Mutating a nanobody against the toxin RelE

The starting design is a 115-residue nanobody that sits against a mostly helical face of RelE, the mRNA-degrading toxin of the bacterial RelBE toxin-antitoxin system.

Target: MFEIRILPAAQKSLIKLSRADRRLVLAIDSAIRALAENPRPAGCKQLAGSKEPPLYRIRVGNYRIIYEVHDDVVLVSVIHVGHRKDIYRVLK

Starting design: QVQLQESGGGLVQAGGSLRLSCAVSGIPASSAINYWYRQAPGKQRELVAIIFLSGATSYADSAKGRFTISRDNTKNTVYLQMDNLKPEDTAVYYCNAWTFSGQYWGQGTQVTVSS

Structure prediction before any mutation:
Amino acid sequence: MFEIRILPAAQKSLIKLSRADRRLVLAIDSAIRALAENPRPAGCKQLAGSKEPPLYRIRVGNYRIIYEVHDDVVLVSVIHVGHRKDIYRVLK
Amino acid sequence: QVQLQESGGGLVQAGGSLRLSCAVSGIPASSAINYWYRQAPGKQRELVAIIFLSGATSYADSAKGRFTISRDNTKNTVYLQMDNLKPEDTAVYYCNAWTFSGQYWGQGTQVTVSS
Repeated sequence: MFEIRILPAAQKSLIKLSRADRRLVLAIDSAIRALAENPRPAGCKQLAGSKEPPLYRIRVGNYRIIYEVHDDVVLVSVIHVGHRKDIYRVLK
Repeated sequence: QVQLQESGGGLVQAGGSLRLSCAVSGIPASSAINYWYRQAPGKQRELVAIIFLSGATSYADSAKGRFTISRDNTKNTVYLQMDNLKPEDTAVYYCNAWTFSGQYWGQGTQVTVSS
């Protein structure tokens, strides 16, 4: 199973969501946890040009989870959790 | 059948420590977002700490730096370590689990901090 790390920006987003929409944060948190068993689930999309490490995006409603997969050390790093409108800042 | 049972409360002098336990049955503790709340007499129940499925944590301002929420999957138990206790921490402490199937509460454990 992959280790899951939540980087500081994504952690702040989860905390903010837990105060605003508990059902949404549960769905997002569950999707993040599931990456430990399968870092490339059905519906994931690798971001263009990302190979070292590959970056992926998964969807939960109007929210997007951006994460890195480090196959060599069996690690998923969650970089960003945010509304689809805000995804442009992460994807540059 | 999902059940939550708190334990570890009691009487402690100010400056002391307690560790609360929330034994979870019927589901893996790791399958829920787990919360600790507290309620002092005559006051509304207030959030103390959260632990997410991912392991991320959050704390109320009154608990930051003194309290630590954790989860032990082997014992299927959620903990609240409370250090440097103050009289204003006196309350009934409740654990809570939020799952896709619903929200579940324990019956609470009394914590009394004497000066």

Every structure and binding outcome here is a computer prediction, with nothing measured. Numbering runs sequentially along each chain and follows no antibody scheme.

In the binder's CDR2, F52 rests on target L14 and D29, L53 and S54 hydrogen-bond to D29, and S58 meets I15. I33 in CDR1 lies against target V25 and L26. In CDR3, W98 covers target R22 and L26, and F100 covers L26 and A27. Framework Y37 hydrogen-bonds to target R22. Each trial mutates the best binder so far, called the incumbent, and is compared with it.

Q: Is predicted binding to RelE enhanced by S58→R/F100→L?

A: No, it is diminished. The variant has no reliable pose, so its contacts are unknown. Arginine may be unwelcome among the basic residues around target I15, and leucine may cover target L26 and A27 less well than the ring does.

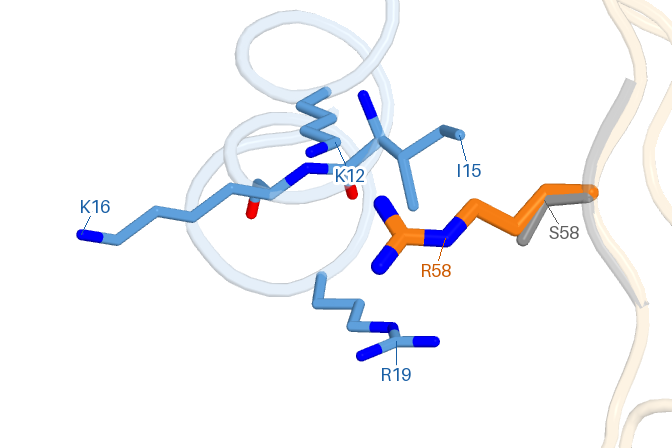
S58→R laid onto the earlier pose near target K12, I15, K16 and R19, with the old side chain gray, the new one orange and target residues blue. Throughout, dashed lines are the polar contacts of just the one model drawn; the text goes by what most predictions agree on, which may be fewer bonds.

Q: Is modelled binding preserved, improved or reduced following W98→E?

A: It is greatly improved, and this variant becomes the incumbent. Glutamate keeps tryptophan's contacts with target R22 and L26 and adds a salt bridge to R22. Binder N96 gains a hydrogen bond to R22, and binder T99 a backbone hydrogen bond to target R23. Charge pairing probably drives the gain, which comes even though binder S54 trades its hydrogen bonds to target D29 for contact with I4.

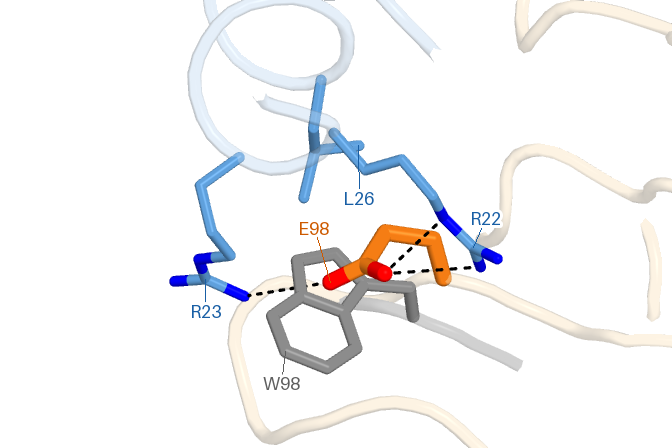
W98→E beside target R22, R23 and L26.

Q: Does Y35→V/L53→I give better predicted affinity than the incumbent has?

A: No, poorer affinity. Binder Y35 leans on target S18 and R22, whereas the short valine finds no lasting contact. Isoleucine at 53 keeps target D29 and R33 but gives up L26 and S30. Binder S54 regains its bonds to D29, apparently without making up for the lost packing. Either mutation could be responsible.

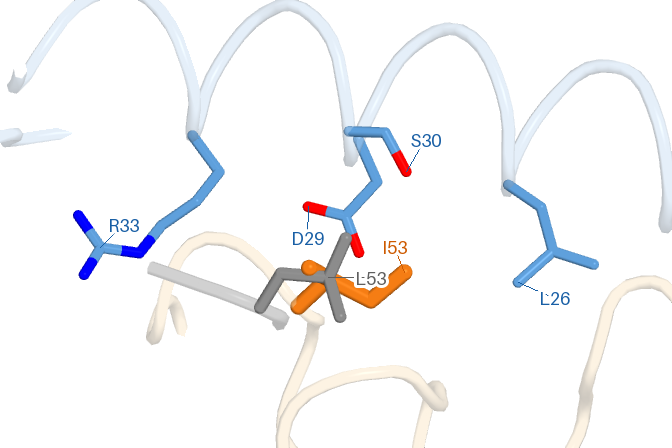
L53→I beside target L26, D29, S30 and R33.

Q: Is the N96→Q variant expected to bind the target worse?

A: Yes, worse. Asparagine hydrogen-bonds to target R22, but glutamine, the same amide on a longer arm, has no stable partner. Binder Y35 and Y37 also lose hold of R22, suggesting that the extra length disturbs the cluster around this arginine.

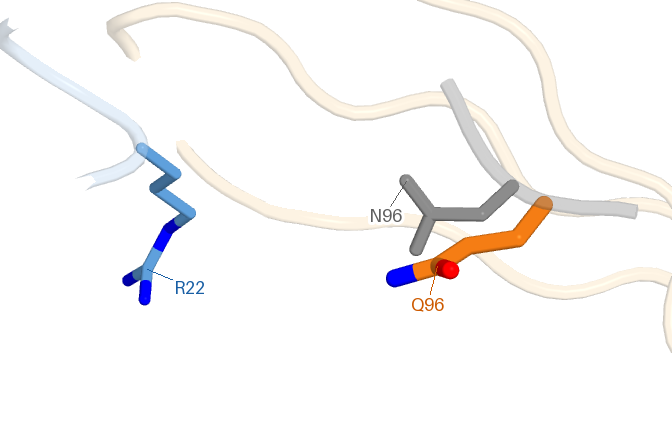
N96→Q beside target R22.

Q: What does S58→L do to computed affinity?

A: It leaves affinity about where it is, and serine stays. Both side chains touch target Q11 and I15, so the added hydrocarbon reaches no new partner, while binder Y35 and S54 lose some packing.

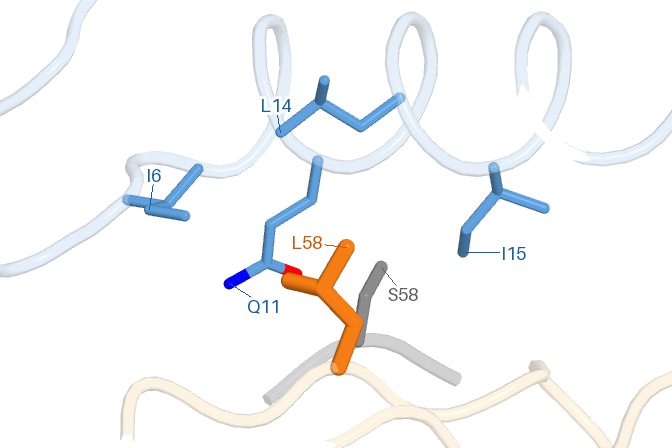
S58→L beside target I6, Q11, L14 and I15.

Q: With A56→L, would the binder be predicted to hold the target more firmly?

A: Yes, more firmly, and L56 joins E98 in the incumbent. Alanine touches target I6, while leucine reaches Q11 and L14 on the helix. Binder F52 also leaves I6 and picks up target I15, S18 and V25. The larger nonpolar side chain seems to seat CDR2 better on this partly hydrophobic surface.

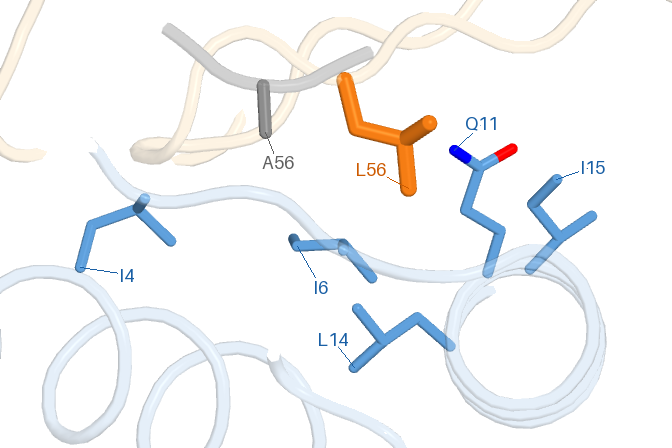
A56→L beside target I4, I6, Q11, L14 and I15.

Q: Does Y35→Q/T99→R enhance modelled binding?

A: No, binding is diminished. Glutamine replaces the ring's packing against target R22 with a hydrogen bond, and position 99 only grazes target L26 either way. Binder Y37 loses its bond to R22, and binder I33 slips off target V25 and D29. The missing ring or the added positive charge near a basic patch could each be costly.

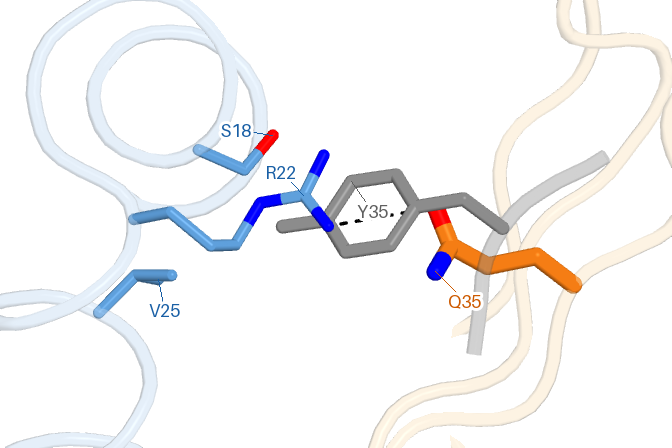
Y35→Q beside target S18, R22 and V25.

Q: Following F52→N/E98→Y, is predicted binding preserved, improved or reduced?

A: It is sharply reduced, and no dependable pose emerges. In the incumbent, F52 spans target L14, I15, S18, V25 and D29, and E98 pairs with target R22. A small polar asparagine is unlikely to cover that patch, and neutral tyrosine cannot form the salt bridge, so two anchors probably go at once.

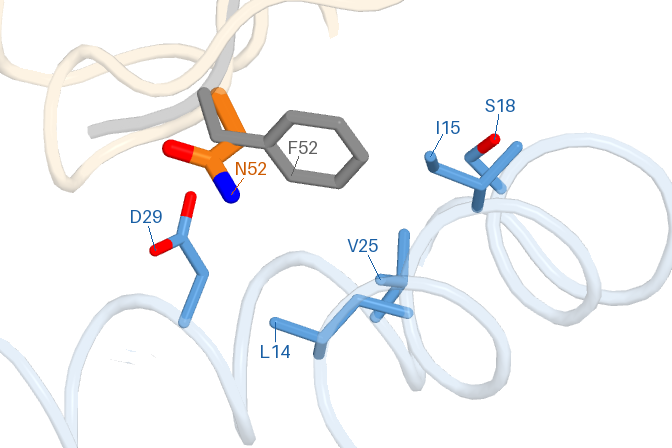
F52→N laid onto the earlier pose near target L14, I15, S18, V25 and D29.

Q: Does S54→D give this binder better computed affinity than the incumbent?

A: No, poorer affinity. In the current incumbent, S54 makes both backbone and side-chain hydrogen bonds with target D29. Aspartate loses them and sets one negative charge beside another, a likely source of repulsion. Binder I33 also loses contact with D29.

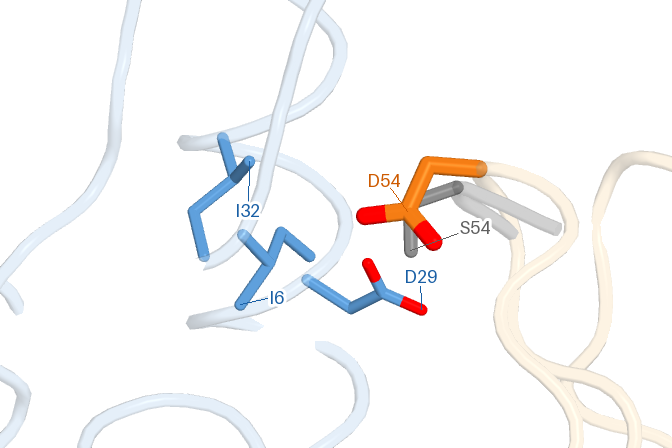
S54→D beside target I6, D29 and I32.

Q: Is L53→P/L56→W predicted to bind the target worse?

A: Yes, far worse, with no trustworthy pose to inspect. Binder L53 lies across target L26, D29, S30 and R33 and makes a backbone hydrogen bond to D29, which proline, lacking an amide hydrogen, may break. Tryptophan may also be too bulky where binder L56 meets target Q11 and L14.

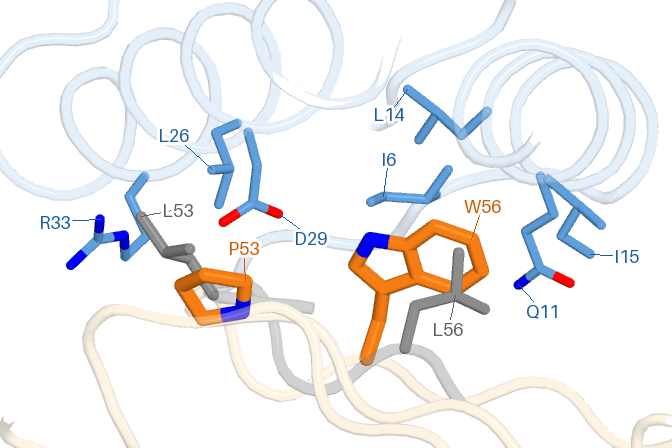
L53→P/L56→W with target Q11, L14, L26, D29 and R33 among the residues drawn.

Q: What does F100→S/Q103→L do to expected affinity?

A: It reduces it. Binder F100 covers target L26, A27 and S30, while serine only brushes L26. Position 103 hardly reaches target R22 before or after. Loss of the aromatic packing is the likelier cause, though the pair does not isolate it.

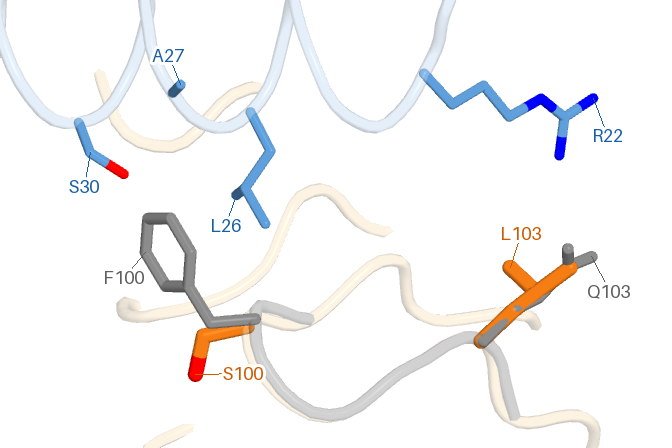
F100→S/Q103→L beside target R22, L26, A27 and S30.

Q: Would F52→Y/L53→D give the binder a firmer modelled hold?

A: No, a far weaker one, and the variant cannot be placed with confidence. Tyrosine adds a hydroxyl where binder F52 meets nonpolar target L14, I15 and V25, and aspartate brings negative charge toward target D29. Either could spoil the fit.

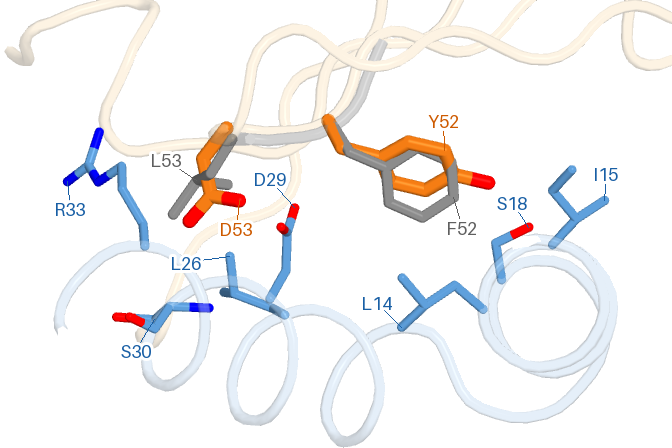
F52→Y/L53→D laid onto the earlier pose near target L14, I15, S18, L26, D29, S30 and R33.

Q: Is computed binding enhanced by S30→G in the binder's CDR1?

A: No, it is essentially unaltered, and the incumbent stands. The backbone hydrogen bond to target R33 survives with glycine, as one would expect of a contact that needs no binder side chain.

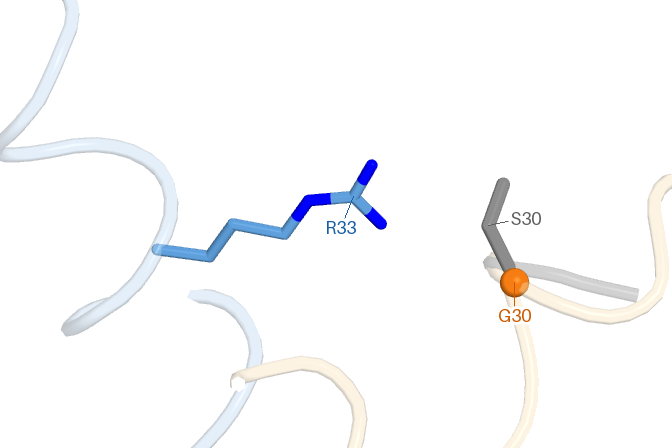
Binder S30→G beside target R33.

Q: Is predicted binding preserved, improved or reduced after S58→D/F100→W?

A: It is reduced. Aspartate keeps contact with target I15 and adds a salt bridge to R19. Tryptophan makes a backbone hydrogen bond to target R23 but gives up phenylalanine's packing on target L26, A27 and S30. That loss may outweigh the new polar contacts, since a salt bridge must also repay the cost of stripping water from its charges.

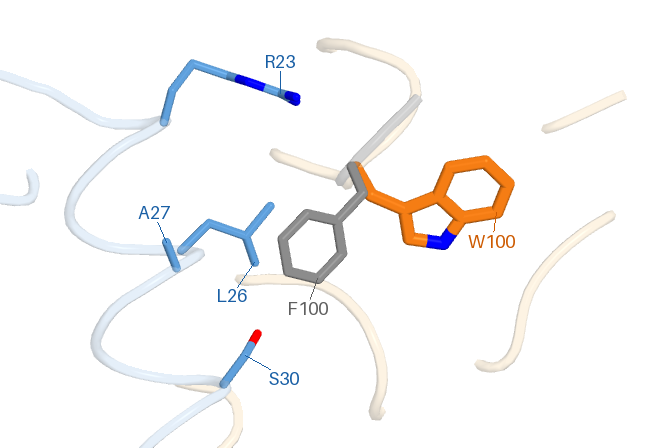
F100→W beside target R23, L26, A27 and S30.

Q: Does L53→F/Y59→F give better modelled affinity than the incumbent has?

A: No, poorer affinity. Phenylalanine at 53 keeps all of leucine's partners, position 59 stays at the fringe of target R19, and binder E98 even gains a salt bridge to target R23. The contacts do not explain this result.

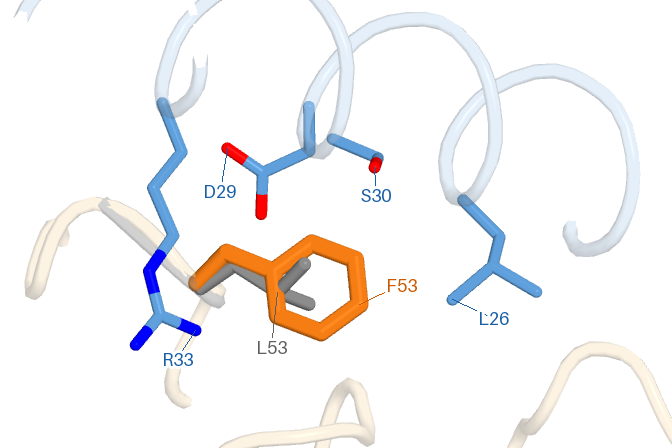
L53→F beside target L26, D29, S30 and R33.

Q: Is the Y35→S/F52→W variant expected to bind worse?

A: Yes, much worse. Serine loses tyrosine's contact with target R22, and tryptophan keeps most of the F52 patch but not target S18. Binder S54 loses its hydrogen bonds to target D29, and binder S30 its bond to target R33. Meanwhile, binder L56 and S58 make new contacts with target R5, I6 and Q11, which suggests that the bigger ring displaces CDR2, although Y35→S may share the blame.

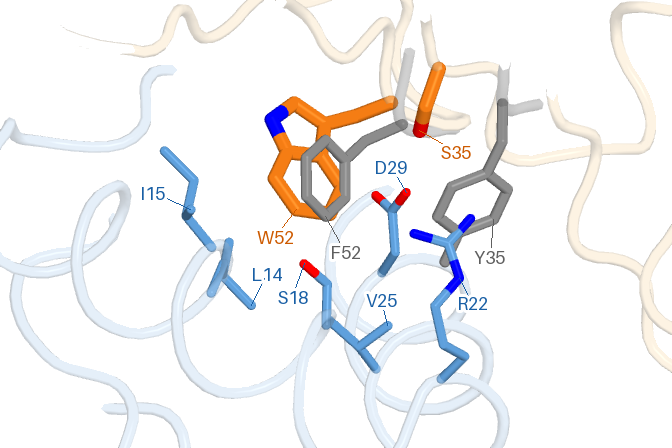
Y35→S/F52→W beside target L14, I15, S18, R22, V25 and D29.

Q: What does Y35→F do to predicted affinity?

A: It changes little, and tyrosine is kept. Phenylalanine still rests on target R22, so the ring appears to matter more than the hydroxyl. The bond from binder Y37 to R22 and the contact between binder I33 and target D29 disappear at no clear cost.

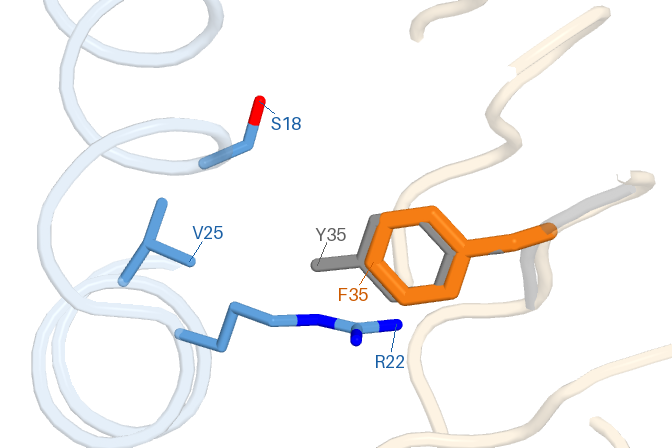
Y35→F beside target S18, R22 and V25.

Q: With L53→I/S54→T, would the binder be expected to hold on more firmly?

A: Yes, much more firmly, and both mutations enter the incumbent. Isoleucine keeps the backbone bond to target D29 and packing on target D29, S30 and R33, but leaves L26. Threonine preserves serine's hydrogen bonds to D29 and, with its extra methyl group, also meets target I6, I32 and R33. Binder S30 loses its bond to R33, and binder F52 its contact with target V25. Threonine's added packing is a plausible cause, especially as L53→I appears earlier in a losing pair, but neither mutation is tested alone.

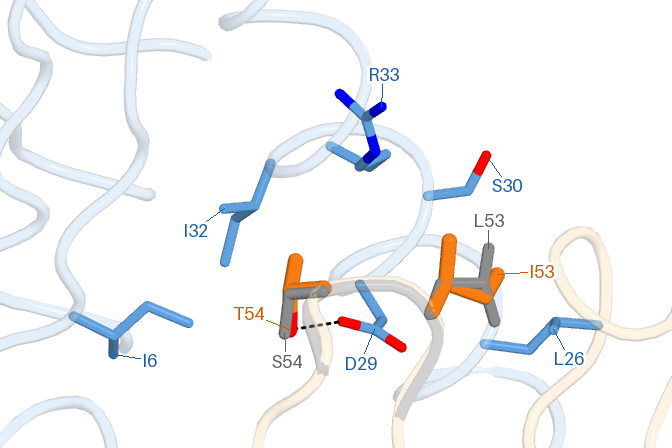
L53→I/S54→T beside target I6, L26, D29, S30, I32 and R33.

Q: Is modelled binding enhanced by T99→E?

A: No, it is essentially unaltered, so threonine remains. T99 only skims target R23 and L26. Glutamate makes a backbone hydrogen bond to R23, and binder E98 gains contact with that arginine, but the new charge forms no salt bridge, which may be why little changes.

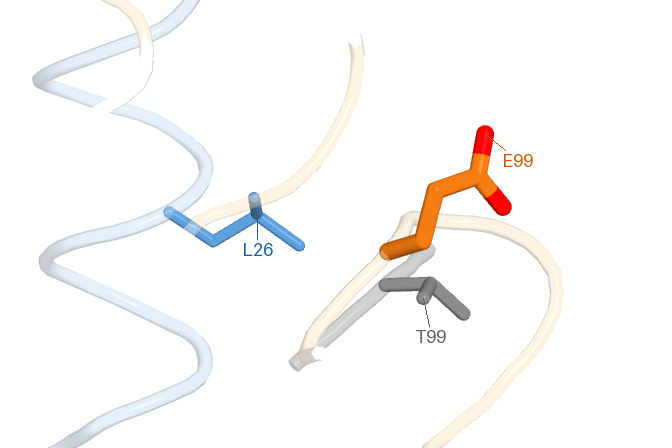
T99→E beside target L26.

The best design overall carries L53→I/S54→T/A56→L/W98→E. It has a confidently modelled interface and is predicted to bind far better than the starting design.

Final design: QVQLQESGGGLVQAGGSLRLSCAVSGIPASSAINYWYRQAPGKQRELVAIIFITGLTSYADSAKGRFTISRDNTKNTVYLQMDNLKPEDTAVYYCNAETFSGQYWGQGTQVTVSS

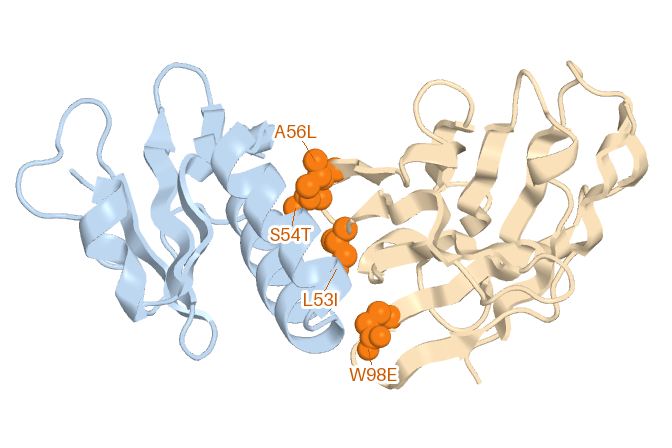
The whole final complex, with RelE pale blue, the nanobody pale orange and the side chains that differ from the start as orange spheres.

The predictions favor a binder that grips target R22 and D29 and covers the nonpolar surface between and beside them. Around R22, they favor glutamate at binder 98 for a salt bridge, asparagine over glutamine at 96, and an aromatic ring at 35, where tyrosine and phenylalanine do about equally well. Around D29, they favor isoleucine at binder 53 together with threonine at 54, a pair that combines hydrogen bonds with compact packing.

For hydrophobic cover, they favor leucine at binder 56 against target Q11 and L14, phenylalanine at 52 over L14 and I15, and phenylalanine at 100 over L26 and A27. The case for the two phenylalanines is less direct, since every replacement comes in a losing pair. Binder positions 30, 58 and 99 each accept a single substitution without clear gain.

The predictions disfavor negative charge beside target D29. On the evidence of paired mutations, they also argue against proline at binder 53, removing the rings at 35, 52 or 100, and enlarging 52, 56 or 100 to tryptophan.